A helical minibinder against the UPF0225 protein PSPTO_4127

The target was PSPTO_4127, a UPF0225 family protein from Pseudomonas syringae pv. tomato. Its site comprised a leucine-rich helical surface, flanked by the N-terminal loop and a polar edge.

Target sequence: MSSAICPCGSGDLLLACCGHYHAGQPAPCAEKLMRSRYSAYVLGLTDYLVQTTLPVQQAALDREAIAQWSAQSTWLGLEVESAEVLGGKPEHAFVTFTARWHDGNGEHSHKERSSFVQNQGHWYFIDSTVPLKAGRNDGCPCGSEQKFKKCCSAYVI

Starting binder, 80 residues: NRRLERIFARGDREADRFRAAPSERSARRAIRKLDRLHRRAERVEREEPESSREARATKNAAMVYMYIARRYLKRVAAAQ

Predicted complex (target, then binder):
């Protein structure tokens, strides 16, 4: 009664699931980061959503739009269909999921294959709507020491 | 950051007090206390921007605890 099930659909209690990551523990994989980001939308944790996006993209995020979408939606659930860990350094991953919500215009369902990269022990969401400005042989904007063409360029679509 | 550590620890204690004796009154009390702690963490973030990561984690933890207390209130209201 004084506890809550995690909104991410894991079946665990919030404090034993996404709450760890919200409170500062790094997510151990892309799937858990993605689940924690979905829970952050449900809880209204706008700072968390910004902080877990690839750092070079954070200034371009529309924080007010994120907060408004979070607050004005009734979140109906999350289903994670797959998580693909792609080797290499830095590690990349894809997570395919469906999120559902209701607002004043009805019910919505959105399937997405989202890209993630790990840098210095932290997984980050790569926002496909924010262009990465780097030449192919430039250092990757993700902060790795890899050339862009061999790093994040393959995962930004 | 010693200020944020104290805020975080107080938040944990307020959450524990609610969990030990859950009621509409204790949930509303916890929400009020946690909201004040959240605002204190915001002030530390403004005054000590080098601690921003820790301040945001402290604010998030308070918001998670408030979410739990609000869920309790919704369950109580639905049972009436």
């Amino acid at each position: 009664m004084s506890s809550a099930i995690c909104p991410c659909g894991s079946g665990d209690l919030l404090l034993a699931c996404c709450g760890h990551y919200h409170a500062g523990q790094p997510a151990p994989c892309a799937e858990k980061l993605m689940r924690s980001r979905y829970s952050a939308y449900v809880l209204g944790l706008t700072d968390y959503l910004v902080q877990t996006t690839l750092p070079v993209q954070q200034a371009a995020l529309d924080r007010e739009a994120i907060a408004q979408w979070s607050a004005q939606s009734t979140w109906l659930g999350l289903e994670v269909e797959s998580a693909e860990v792609l080797g290499g350094k830095p590690e990349h991953a894809f997570v395919t999921f469906t999120a559902r919500w209701h607002d004043g215009n009805g019910e919505h369902s959105h399937k997405e294959r989202s890209s993630f990269v790990q840098n210095q022990g932290h997984w980050y969401f790569i926002d496909s709507t924010v262009p990465l400005k780097a030449g192919r042989n430039d250092g990757c904007p993700c902060g790795s020491e890899q050339k862009f063409k061999k790093c994040c360029s393959a995962y930004v679509i | 950051n010693r200020r944020l550590e104290r805020i975080f620890a107080r938040g944990d204690r307020e959450a524990d007090r609610f969990r030990a004796a859950p009621s509409e009154r204790s949930a509303r009390r916890a929400i009020r206390k946690l909201d004040r702690l959240h605002r204190r963490a915001e002030r530390v973030e403004r005054e000590e921007p080098e601690s921003s990561r820790e301040a945001r984690a402290t604010k998030n933890a308070a918001m998670v605890y408030m979410y739990i207390a609000r869920r309790y209130l919704k369950r109580v209201a639905a049972a009436q």

The binder's third helix made most of the starting contacts. Its M63, V64, Y65, Y67 and I68 covered a patch built around target L14, L15, L43 and L45, while N60 hydrogen-bonded to the backbone of target H22 and K59 paired with target D47. All structures and outcomes here came from a computational model and are plausible predictions, untested by experiment. Substitutions always refer to the binder, and target residues are marked as such.

1. R53Y, V64I, Y67M and Y72L together were expected to hurt badly. The binder shifted to another pose, with Y53 against target M1, L43 and L45. Positions 64 and 67 gave up their packing on target L14 and L43, and position 72 left target M1. Reshaping several nonpolar contacts at once may have spoiled the original fit. The start remained the running best.

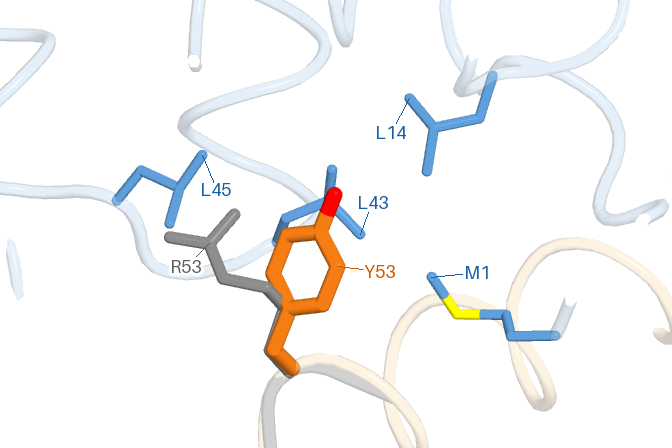
R53Y near target M1, L43 and L45, with the old binder laid onto the new pose (old side chain gray, new orange, target residues blue). In every panel, a dashed line is a polar contact in that particular model; the text follows the consensus of the predictions, so the two can differ.

2. The pair F8R and A57N was expected to help, and this mutant became the running best. Both original side chains had only grazed the target. R8, on the first helix, now hydrogen-bonded to the backbone of target A23. N57, on the third, lay against target A23 and G24 and bonded to target Q51. Binder A61 also reached target A23, and binder E45 no longer sat near the like-charged target D47. Either new polar group may have contributed by satisfying a partner at the rim.

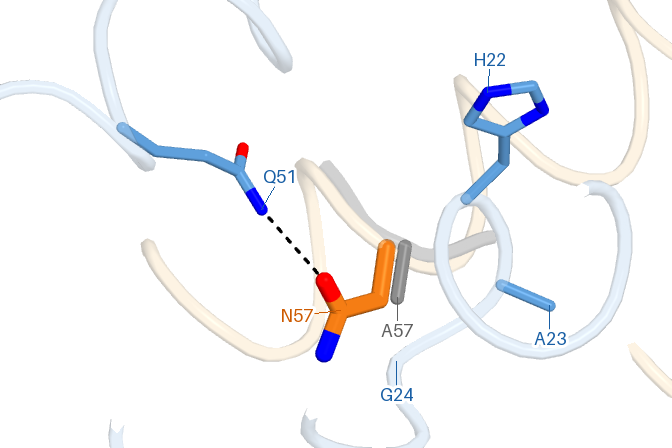
A57N beside target H22, A23, G24 and Q51.

3. For R19L, N57K and V64G, the expected harm was severe. The binder could not be placed reliably, so its new contacts were unknown. Glycine removed the side chain that had rested on target L14, H22 and L43, and it also tends to weaken helices. That was a plausible cause, although lysine also replaced the asparagine bonded to target Q51.

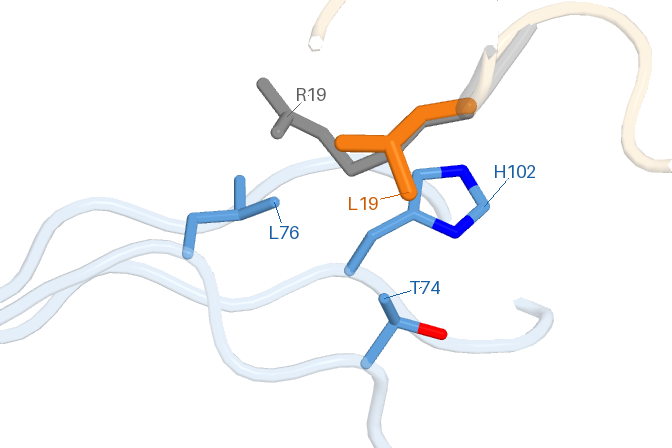
R19L with target T74, L76 and H102, the old binder laid onto the new pose.

4. Combining R36E, Y67W, I68V and R75E was expected to make little difference. W67 kept the tyrosine's contacts with target L14 and L43, exchanging target V42 for A4. The shorter V68 retained only target L15, E75 lost the backbone bond to target S3, and position 36 stayed out of contact. The central packing apparently survived, and a new bond from binder R53 to target Y124 may have offset the losses.

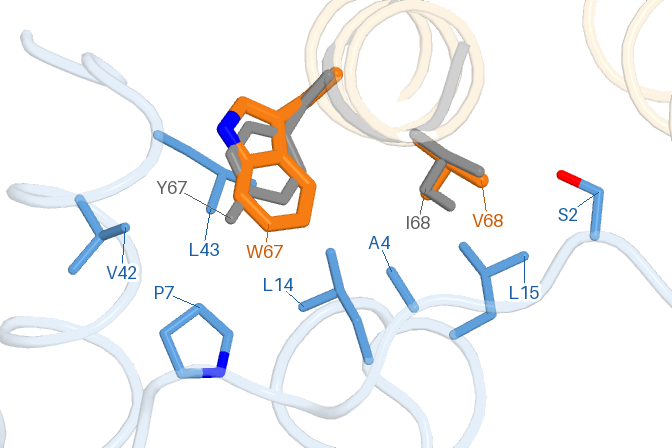
Y67W and I68V among target A4, L14, L15, V42 and L43.

5. The mutant carrying R19L, R56I, N60G and Y67W was expected neither to help nor to hurt. G60 gave up the backbone bond to target H22, while I56 packed on target Q51 as well as D47. W67 again covered target L14 and L43, and position 19 remained marginal. The N60 hydrogen bond thus seemed dispensable, at least in this company.

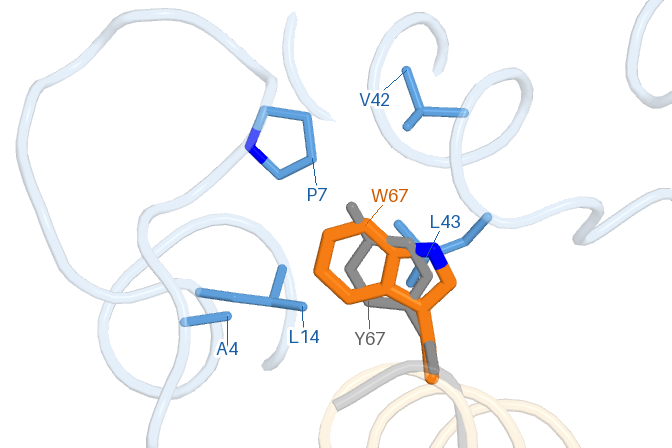
Y67W beside target P7, L14, V42 and L43.

6. R19N, N60I and M63W were expected to hurt greatly. No dependable pose emerged. In the running best, N60 had met target H22 and M63 had lain on target L45. Since glycine had been tolerated at 60, crowding by the branched isoleucine or the large tryptophan was a likelier explanation than the missing hydrogen bond.

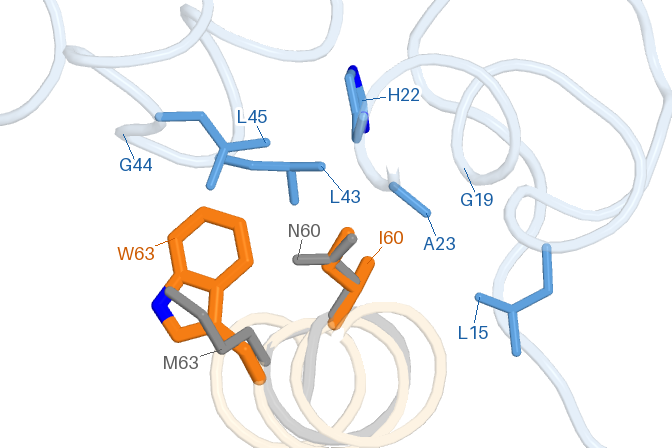
N60I and M63W with target H22, L43 and L45, the old binder laid onto the new pose.

7. With T58L, V64S, Y67W and R75E, heavy damage was expected. S64 merely brushed target L14, H22 and L43, where valine had packed, and binder R8 lost its bond to target A23. L58 made no lasting contact, and the other two substitutions had been tolerated in mutant 4. Suspicion therefore fell on serine, a small polar residue poorly suited to a seat between leucines.

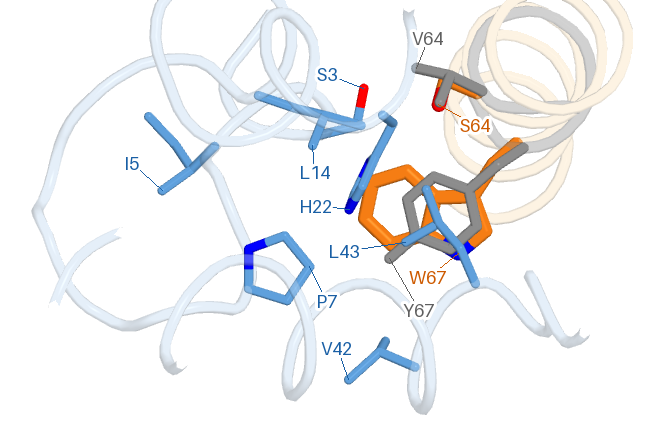
Y67W and V64S among target P7, L14, H22 and L43.

8. The set R8D, N60V, V64Y and Y67I was expected to hurt severely. The model gave no trustworthy arrangement of the complex. An aspartate side chain could not donate arginine's hydrogen bond to target A23, tyrosine was probably too large for the valine's place, and isoleucine removed the ring over target L14 and L43. Any of these, or branching at 60, could have contributed.

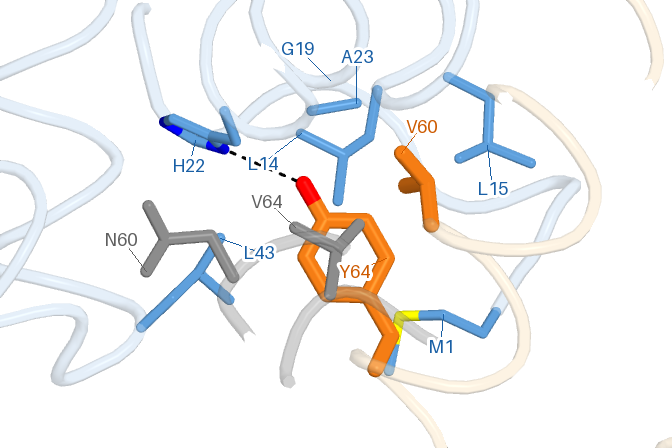
V64Y and N60V near target L14, H22, A23 and L43.

9. Substantial harm was expected from R56N, Y67W, I68H and Y72F. N56 gained a bond to target Q51, W67 still covered target L14 and L43, and F72 stayed on target M1. H68, however, touched target A4 in place of the isoleucine's partners, target S3, L14 and L15. Withdrawing an aliphatic group from these leucines was the most plausible cause, though it was not tested alone.

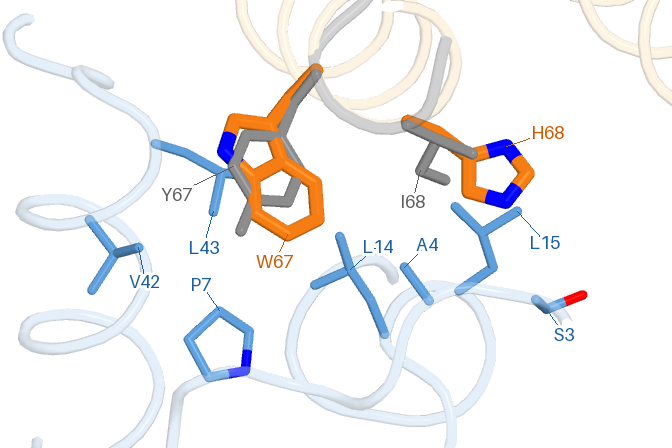
Y67W and I68H with target A4, L14, L15 and L43.

10. R8K, R56V and K59R were expected to help slightly, and all three passed into the running best. V56 packed on target D47 and Q51, where arginine had reached only the former, and R59 preserved the salt bridge to target D47. K8 lost the bond to target A23, and binder N57 lost its bond to target Q51. A better fit around the acidic edge may have narrowly outweighed these losses.

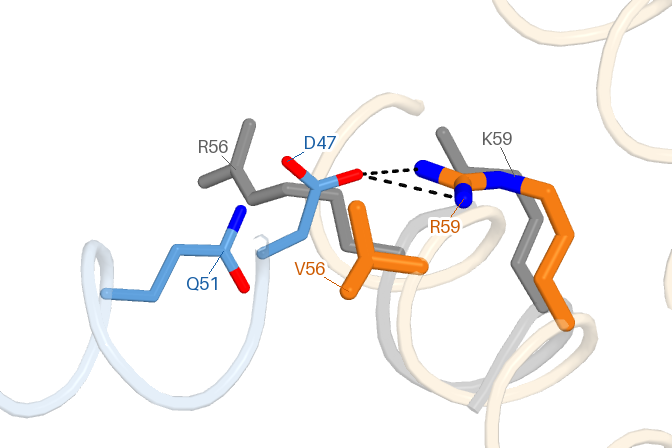
R56V and K59R beside target D47 and Q51.

11. The double substitution F18S and Y67L was expected to hurt considerably. The binder adopted a different pose, in which S18 no longer held target S2, and L67 lay on target A23 instead of target L14, V42 and L43. As with methionine and isoleucine earlier, the result suggested a need for a broad aromatic face at 67, although losing F18 may also have mattered.

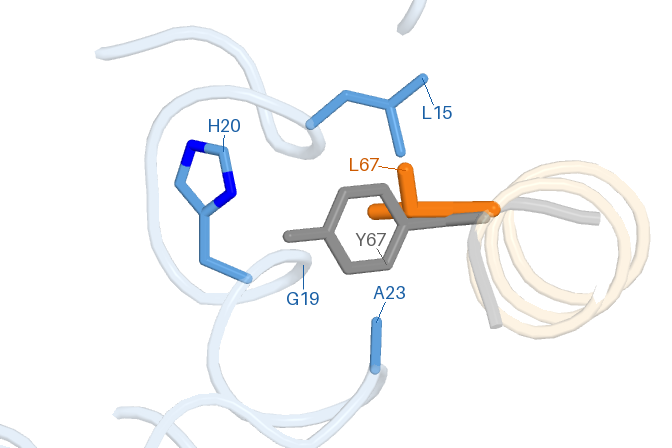
Y67L with target L15, G19, H20 and A23, the old binder laid onto the new pose.

12. No appreciable effect was expected from R19L and N57F. F57 rested on target A23 and G24 just as asparagine had, so the ring found no additional partner. L19 packed against target S2 and S3 where arginine had made only glancing contact, but binder F18 left target S2. The exchanges appeared to balance.

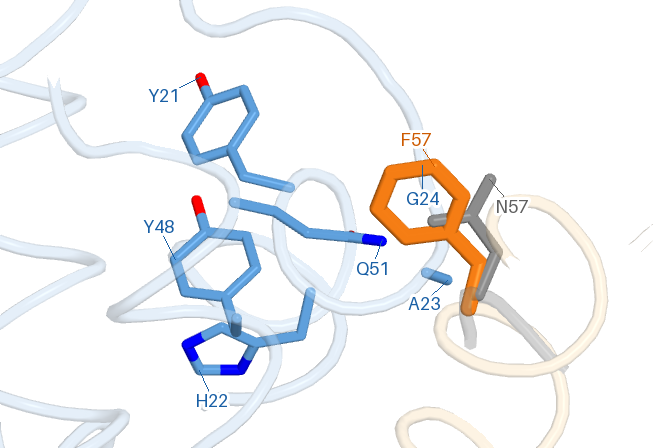
N57F near target H22, A23, G24 and Q51.

13. Together, R19H, P22T, V56Y and M63W were expected to hurt markedly. H19, Y56 and W63 formed new backbone bonds to target S2, Y48 and L43, respectively, and T22 stayed on target S2. Yet binder N60 lost its packing on target H22, and binder V64 on target L43. The larger rings may have propped the center of the interface apart, consistent with the other M63W variant, mutant 6.

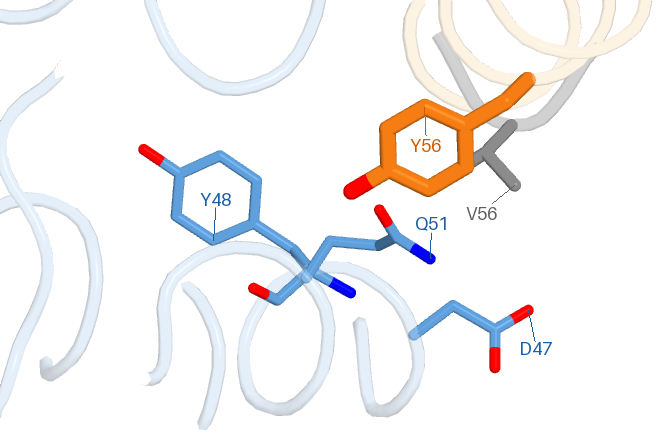
V56Y beside target D47, Y48 and Q51.

14. R19F with R75M was expected to leave matters much as they were. F19 settled against target L15, which arginine had only skimmed, while M75 gave up the backbone bonds to target M1 and S3. Either those bonds were worth little, or new contacts, including binder R71 on target A4, made up for them.

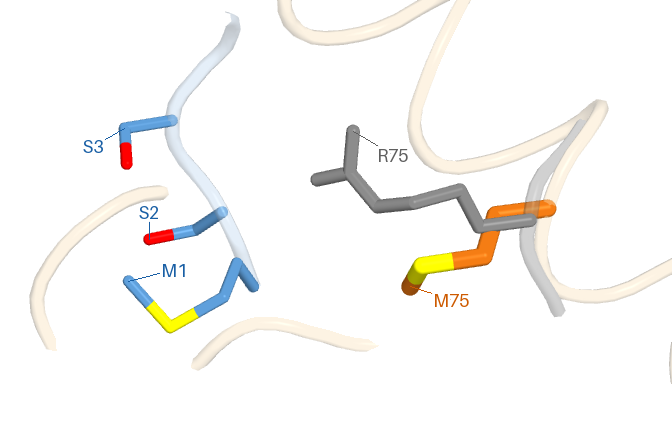
R75M near target M1, S2 and S3.

15. The expected effect of R19L, V56I and R75E was neutral. I56 touched the same target residues as valine, D47 and Q51, so its extra carbon seemed to add little. L19 reached target S3 as E75 lost the arginine's backbone bonds. Contacts with the target's N-terminal loop again looked interchangeable.

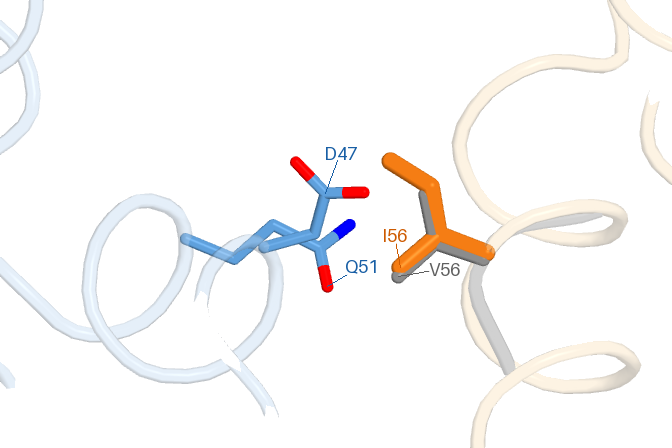
V56I beside target D47 and Q51.

16. K8R, R19L, I68V and R75E were expected to help a little, and were kept. R8 restored the backbone bond to target A23 that lysine had lacked. V68 held target L15 but released target S3, L19 remained peripheral, and E75 made no lasting contact, while binder R71 and Y72 picked up target A4 and S2. The restored bond was a plausible source of the gain, since the other three substitutions had appeared in neutral mutants, but it was not isolated.

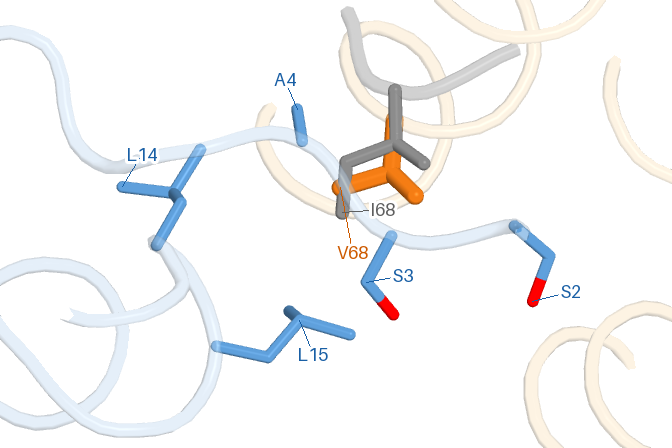
I68V among target S3, A4, L14 and L15.

Mutant 16 was the best design overall. Relative to the start it carried F8R, R19L, R56V, A57N, K59R, I68V and R75E, which together were expected to help greatly.

Final sequence: NRRLERIRARGDREADRFLAAPSERSARRAIRKLDRLHRRAERVEREEPESSREAVNTRNAAMVYMYVARRYLKEVAAAQ

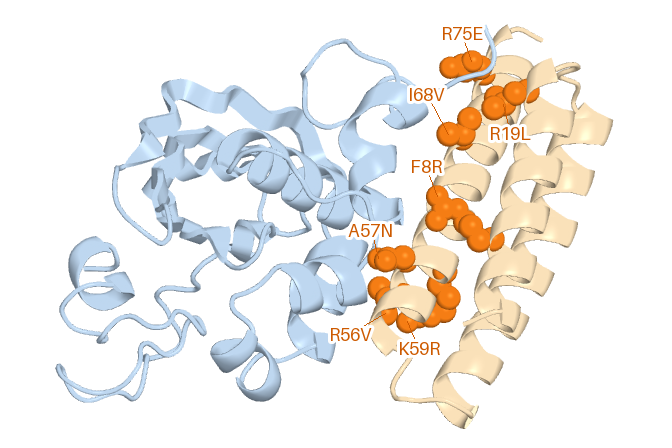
The whole final complex, with the target pale blue, the binder pale orange and side chains that differ from the start as orange spheres.

The predictions favored a binder helix presenting a closely fitted nonpolar face to the target's leucines. That meant valine at 64 against target L14, H22 and L43, tyrosine or tryptophan at 67 over target L14 and L43, and isoleucine or valine at 68, beside Y65, on target L15. Methionine at 63 covered target L45. At the rim, they favored a positive charge at 59 for target D47, a compact aliphatic residue at 56, and arginine at 8 and asparagine at 57 near target A23. Binder positions 19 and 75 accepted varied chemistry.

The changes to avoid, all judged from combined substitutions, were replacing V64, removing the ring at 67, and placing histidine at 68, a branched residue at 60 or tryptophan at 63. In these predictions, extra hydrogen bonds at the edge did not compensate for disturbed packing at the center.